How does a nanobody grip a surface where greasy side chains sit among charges of both signs? The DUF3194 domain-containing protein from Candidatus Methanosuratincola poses this problem at a site made of a helix, a strand and the N-terminal loop. Every structure and binding outcome described here comes from computational prediction, not measurement.

Target: MPPLLSRKEIEEICLAGENAAREYVLSALDRHLIRSLNVRVTSEQSPAGLDFNADVEIQVDPIVDMDLERLAEAAADHALEVIDEKVRAKRVA

Starting nanobody: QVQLQESGGGLVQAGGSLRLSCAASGNIGSNDEMGWYRQAPGKEREFVASITWSGSADYADSVKGRFTISRDNAKNTVYLQMNSLKPEDTAVYYCAVNRFVRGRSYSLYQYWGQGTQVTVSS

Predicted structure:
């Protein structure tokens, strides 16, 4: 069976997911307090299926007192939510 | 694993109707979308219709108003009512299940039936 999504479509979806995660973090933290923000969405397509992973790493000024692991997990989850929306839209178009 | 069995295909005159059925064996749940695709000789497989667990349906433009998809979640079965059939509807019709899994990652699994032939004569 041919793959459901093209390489170009998968790349577009990955970029959308990355942008979504980045925007999620920036809505929660002032930019000047962020020392680094690394967002990476990767994909793998096989005969059995299509997988996406989102990884978010945040380093901030020591003055910041918040649970960064929870923020990074929430941002990654939001990326996957946007990915789900895009995958569903592409399947019927 | 999900196994799919289509039925209801056949030969029909233009303007006629057919109803396709697809029974799924295995666990089908609320994260599983069921649908129909078709492939005519010499053409790429194309989307026809899909339906979510909750009953929300989508259709290809070429079949809107003529085809209706429905599902019976208790029976793990999806149906395609095809009315006002045209010769261009001639194709092998494939049932599909799309399983969306979200956890620490996101996965889409696709399962396909063997296909059923629909032939519409002029």
């Amino acid at each position: 069976m041919p793959p459901l999504l093209s390489r170009k479509e998968i790349e577009e979806i990955c970029l959308a997911g990355e942008n979504a995660a980045r925007e999620y973090v920036l809505s929660a933290l002032d930019r000047h307090l962020i020392r680094s923000l690394n967002v990476r969405v990767t994909s793998e397509q096989s005969p059995a299926g299509l997988d996406f992973n989102a990884d978010v790493e945040i380093q901030v000024d020591p003055i910041v007192d918040m649970d960064l692991e929870r923020l990074a997990e929430a941002a990654a989850d939001h990326a996957l939510e946007v990915i789900d929306e895009k995958v569903r839209a592409k399947r019927v178009a | 694993q999900v196994q799919l069995q289509e039925s209801g295909g056949g030969l029909v005159q233009a303007g006629g109707s057919l109803r396709l059925s697809c029974a799924a064996s295995g666990n089908i749940g609320s994260n599983d979308e069921m649908g129909w695709y078709r492939q005519a000789p010499g053409k790429e497989r194309e989307f026809v219709a899909s339906i979510t667990w909750s009953g929300s349906a989508d259709y290809a433009d070429s079949v809107k108003g003529r085809f209706t998809i429905s599902r019976d979640n208790a029976k793990n079965t999806v149906y395609l009512q095809m009315n006002s059939l045209k010769p261009e509807d001639t194709a092998v019709y494939y049932c599909a299940v799309n399983r969306f899994v979200r956890g620490r990652s996101y996965s889409l699994y696709q399962y396909w039936g063997q296909g059923t032939q629909v032939t519409v004569s002029s």

Numbering runs sequentially along each chain, without an antibody scheme. Each trial makes a substitution in the reference, the best binder so far.

## Trial 1: N98Y

Asn98, in the binder's CDR3 loop, rests against target Arg91. What does an aromatic ring do here?

Result: Predicted binding is essentially unchanged, and the reference stays. Tyr98 keeps the Arg91 contact, and both it and binder Leu108 reach target Leu4, without evident benefit.

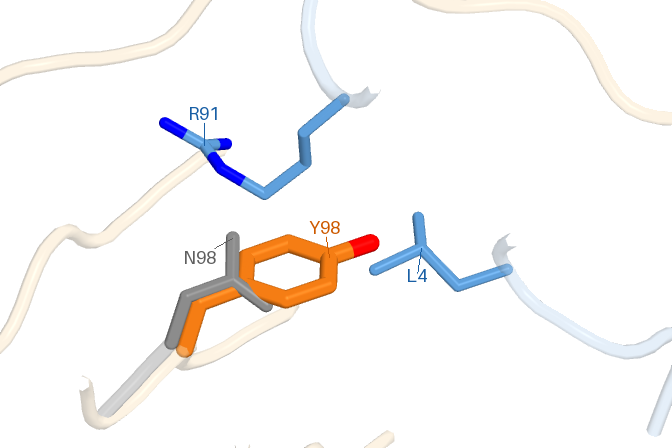
N98Y with target Leu4 and Arg91, showing the old side chain in gray, the new in orange and target residues in blue. These views use one predicted model apiece and draw its polar contacts as dashes; the discussion ignores those that don't recur across predictions.

## Trial 2: S107P

CDR3's Ser107 hydrogen-bonds to target Asp51. How does proline compare?

Result: It is predicted to be severely damaging, and no reliable binding pose emerges. Proline lacks the hydroxyl and may distort the backbone where its neighbors pair with the target strand.

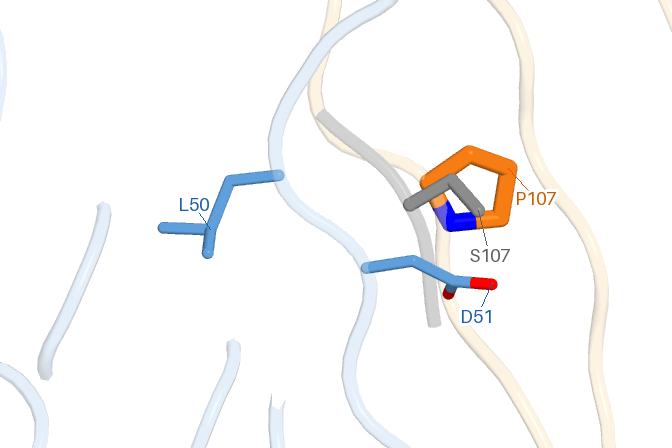
S107P beside target Leu50 and Asp51.

## Trial 3: G103Y

Gly103 in CDR3 only grazes target Leu80. What happens with tyrosine?

Result: Predicted binding is reduced, and the binder's placement becomes uncertain. The loop may need glycine's conformational freedom.

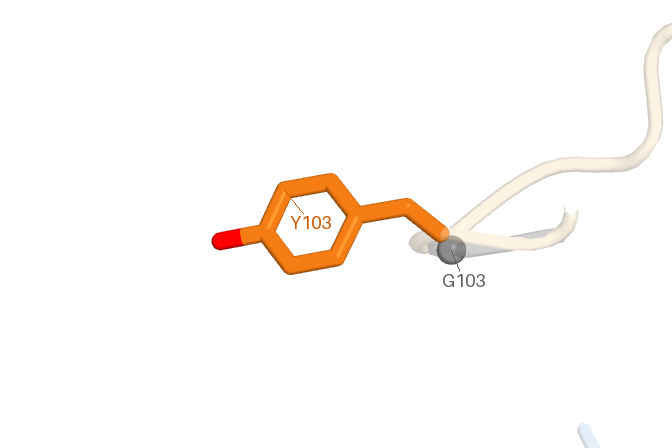
G103Y, with no target residue near enough to draw.

## Trial 4: Y106R

CDR3's Tyr106 lies against target Phe52, Ile83, Asp84 and Val87, hydrogen-bonding to Asp84 and, backbone to backbone, to Phe52. Does arginine suit this spot?

Result: The substitution is predicted to destabilize the complex greatly, leaving no dependable pose. Despite the nearby acid, a flexible cation probably replaces the ring poorly among nonpolar neighbors.

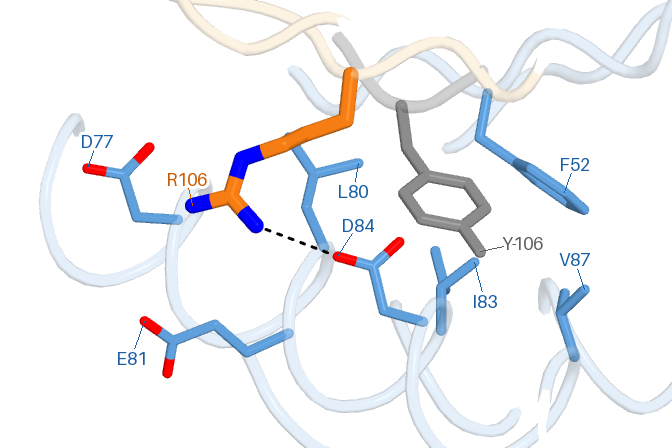
Y106R amid target Phe52, Ile83, Asp84 and Val87.

## Trial 5: Y109N

Tyr109 in CDR3 brushes target Ala48 and Gly49. What if it shrinks to asparagine?

Result: The change is predicted to be tolerated, but is not kept. Asn109 is similarly peripheral, suggesting the ring contributes little. Binder Asp58 and Leu108 gain contacts with target Val92 and Leu4, respectively.

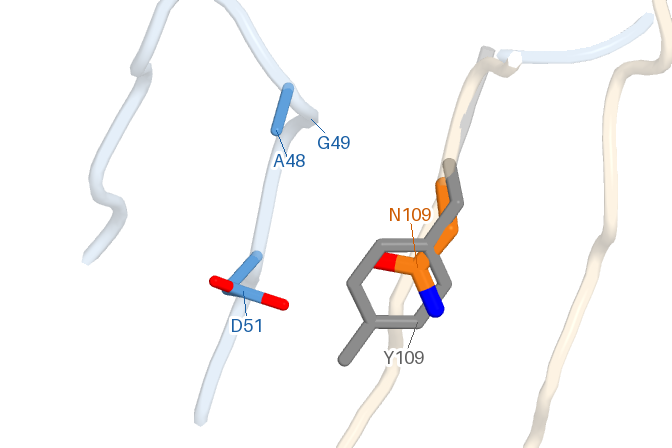
Y109N near target Ala48, Gly49 and Asp51.

## Trial 6: F100W

CDR3's Phe100 leans on Arg88 and Arg91 of the target helix. How does a larger ring fare?

Result: Predicted binding is sharply reduced. No trustworthy pose emerges, so poor accommodation of the indole is only a guess.

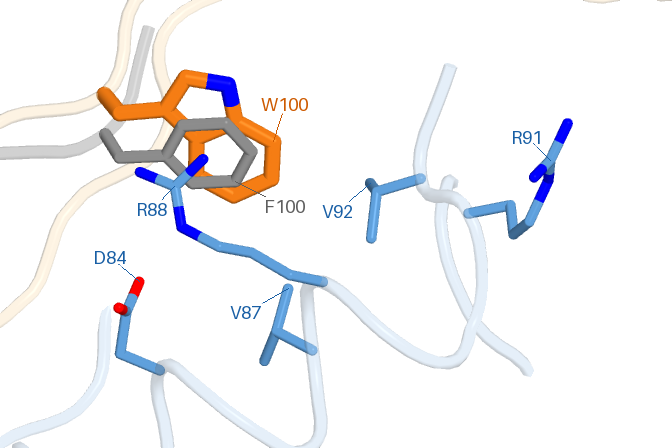
F100W facing target Val87, Arg88 and Arg91.

## Trial 7: N98I

Binder Asn98 still adjoins target Arg91. What does a branched hydrocarbon do in its place?

Result: Isoleucine is predicted to be advantageous, and this design becomes the reference. Ile98 touches target Leu4 and Arg91. Binder Glu33 gains a salt bridge to target Arg88, and binder Arg45 hydrogen-bonds to the backbone of target Pro2 and Pro3. Tyrosine also reaches Leu4, so aliphatic shape may matter more than contact alone.

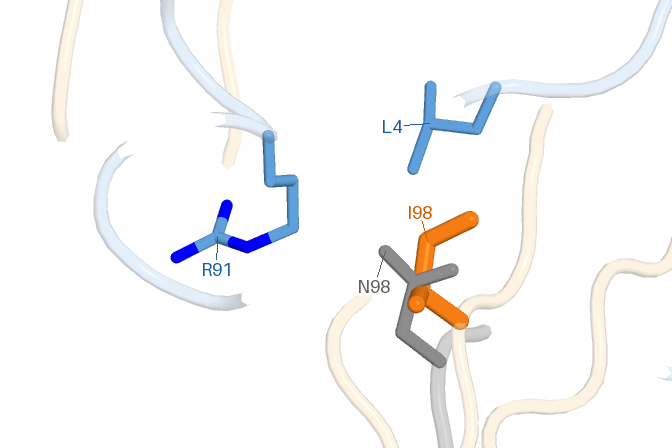
N98I with target Leu4 and Arg91.

## Trial 8: Y106I

Binder Tyr106 bridges target Phe52 and the helix at Ile83, Asp84 and Val87. Can isoleucine do that job?

Result: The swap is predicted to be highly damaging. Ile106 retains the backbone pairing and touches Phe52, Leu80 and Asp84, but loses Ile83, Val87 and the Asp84 hydrogen bond. Binder Leu108 also loses its packing against target Leu50. Together with arginine's result, this suggests a need for tyrosine's hydroxyl-tipped ring.

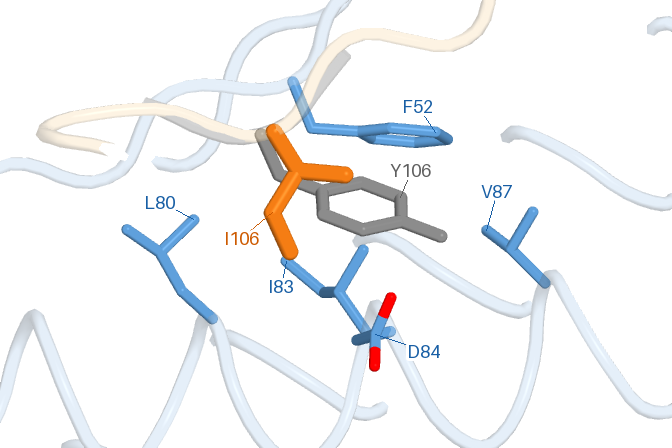
Y106I among target Phe52, Leu80, Ile83, Asp84 and Val87.

## Trial 9: F100W with Ile98

Binder Phe100 contacts target Arg88 and Arg91. How does tryptophan behave in the updated reference?

Result: Again, predicted binding is greatly reduced. Trp100 keeps both arginines and adds target Val87, while binder Leu108 loses its packing against target Leu50 and Val87. The bigger ring may crowd Leu108 out.

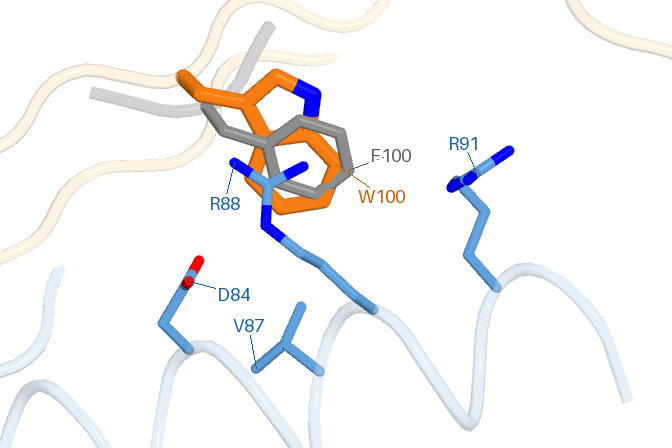
F100W against target Asp84, Val87, Arg88 and Arg91.

## Trial 10: S107F

What if binder Ser107, the hydrogen-bond partner of target Asp51, becomes phenylalanine?

Result: This is predicted to destabilize the complex. Phe107 merely rests on Asp51. Binder Ser105 gains a hydrogen bond to target Asn53, but binder Arg102 loses one to the backbone of target Asp77. Both replacements at 107 remove the hydroxyl, which likely suits the carboxylate.

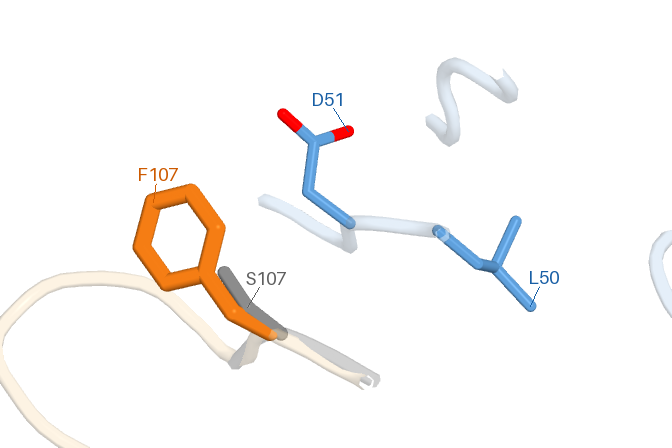
S107F beside target Leu50 and Asp51.

## Trial 11: Q110E

CDR3's Gln110 touches target Leu4 and hydrogen-bonds to its backbone. What follows from a negative charge of similar shape?

Result: Predicted binding is greatly improved, and Q110E joins N98I in the reference. Glu110 preserves both interactions and adds contact with target Pro3. A carboxylate may accept the backbone hydrogen bond more strongly, though the contacts alone hardly explain so large a gain.

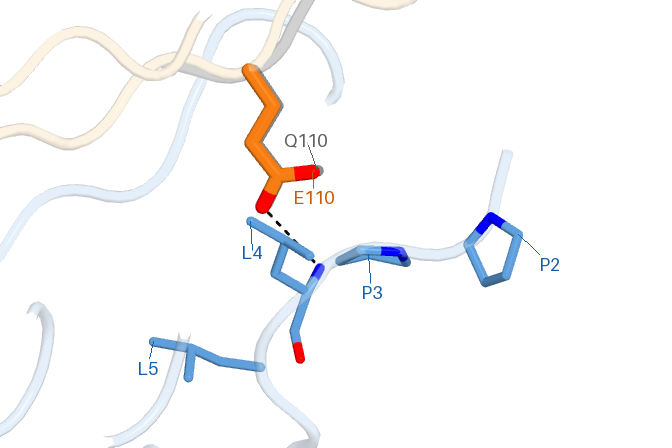
Q110E alongside target Pro2, Pro3, Leu4 and Leu5.

## Trial 12: D58H

Asp58, in the binder's CDR2, has no lasting target contact. Does histidine make a difference?

Result: Predicted binding is about the same, so aspartate stays. His58 reaches target Val92, apparently too peripheral a contact to matter.

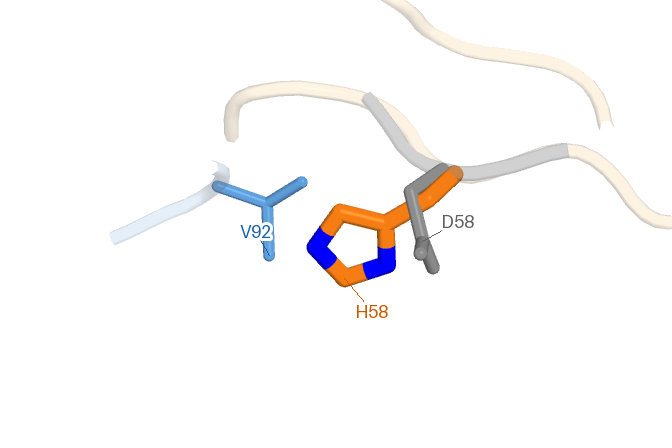
D58H near target Val92.

## Trial 13: I98M

In the current reference, binder Ile98 sits against target Leu4. How does unbranched methionine compare?

Result: It is predicted to be tolerated, with no gain, and Ile98 remains. Met98 contacts target Arg91 instead, while binder Leu108 loses target Val87. Either nonaromatic, hydrophobic side chain seems adequate.

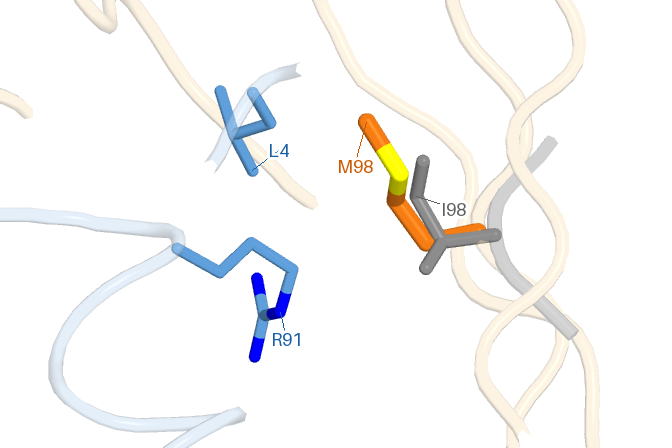
I98M with target Leu4 and Arg91.

## Trial 14: D58Y

Binder Asp58 lacks a consistent partner on the target. What does tyrosine bring?

Result: Predicted binding is effectively unchanged, and the reference stands. Tyr58 finds no steady partner either, suggesting a permissive position.

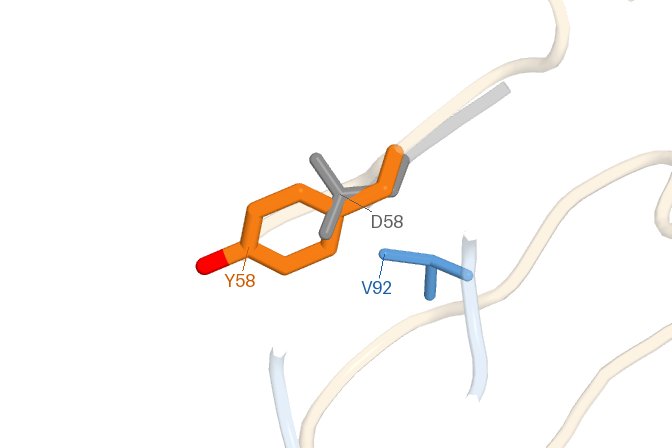
D58Y near target Val92.

## Trial 15: G103L

Binder Gly103 skims target Leu80. What comes of placing a leucine there?

Result: The substitution is predicted to be damaging. Leu103 makes no persistent target contact, so, as with tyrosine, the cost may lie in loop shape.

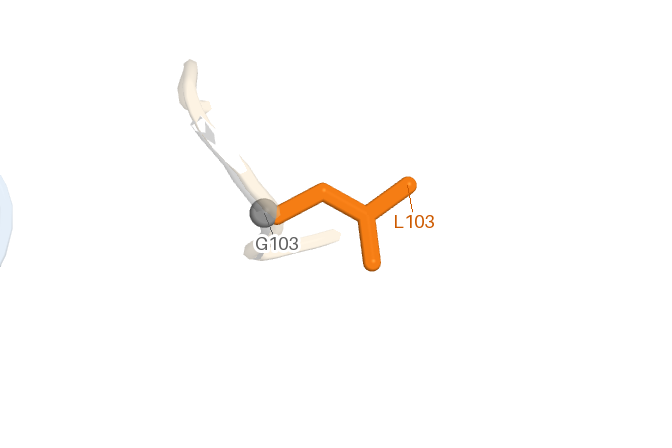
G103L, with no target residue within drawing range.

## Trial 16: S50L

Ser50 in CDR2 lightly touches target Arg91 and Val92. What is the effect of leucine?

Result: Leucine is predicted to stabilize the complex and is kept. Binder Leu50 and Glu33 both now press against Arg91. The longer nonpolar side chain plausibly covers the hydrocarbon stem of that arginine.

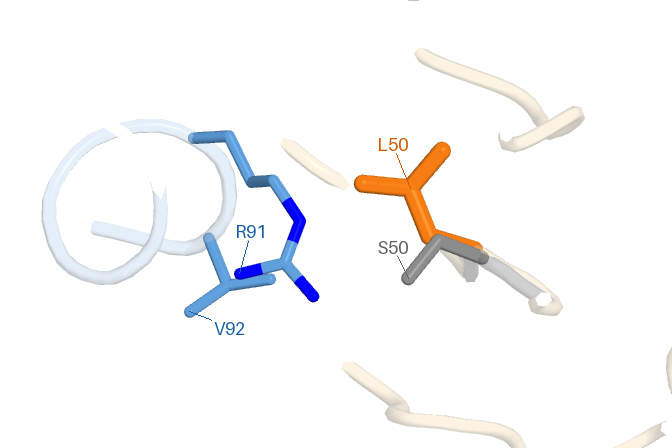
S50L beside target Arg91 and Val92.

## What this target wants

The best design carries S50L/N98I/Q110E, and its predicted binding is greatly improved over the start, with a confidently modelled interface.

Final nanobody: QVQLQESGGGLVQAGGSLRLSCAASGNIGSNDEMGWYRQAPGKEREFVALITWSGSADYADSVKGRFTISRDNAKNTVYLQMNSLKPEDTAVYYCAVIRFVRGRSYSLYEYWGQGTQVTVSS

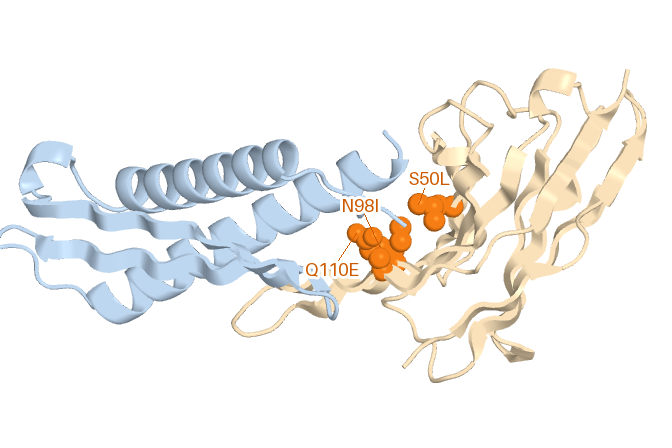
The final complex, with the target pale blue, the binder pale orange and side chains that differ from the start as orange spheres.

The predictions favor a CDR3 that pairs with the target strand through the backbones of Tyr106 and Leu108, while their side chains reach the helix. They prefer tyrosine at 106, serine at 107 facing target Asp51, and phenylalanine at 100 against the helix arginines.

Around that core, they favor aliphatic side chains at binder positions 50 and 98, near target Arg91 and Leu4, and glutamate at 110 by the N-terminal backbone. Modelled salt bridges join binder Glu33 to target Arg88 and Arg91, and binder Arg102 to target Asp77, while framework Arg45, Tyr94 and Trp112 meet target Met1, though no trial tests these residues.

Binder positions 58 and 109 appear forgiving. The predictions argue against enlarging Phe100, removing the Tyr106 ring or Ser107 hydroxyl, and adding bulk at Gly103.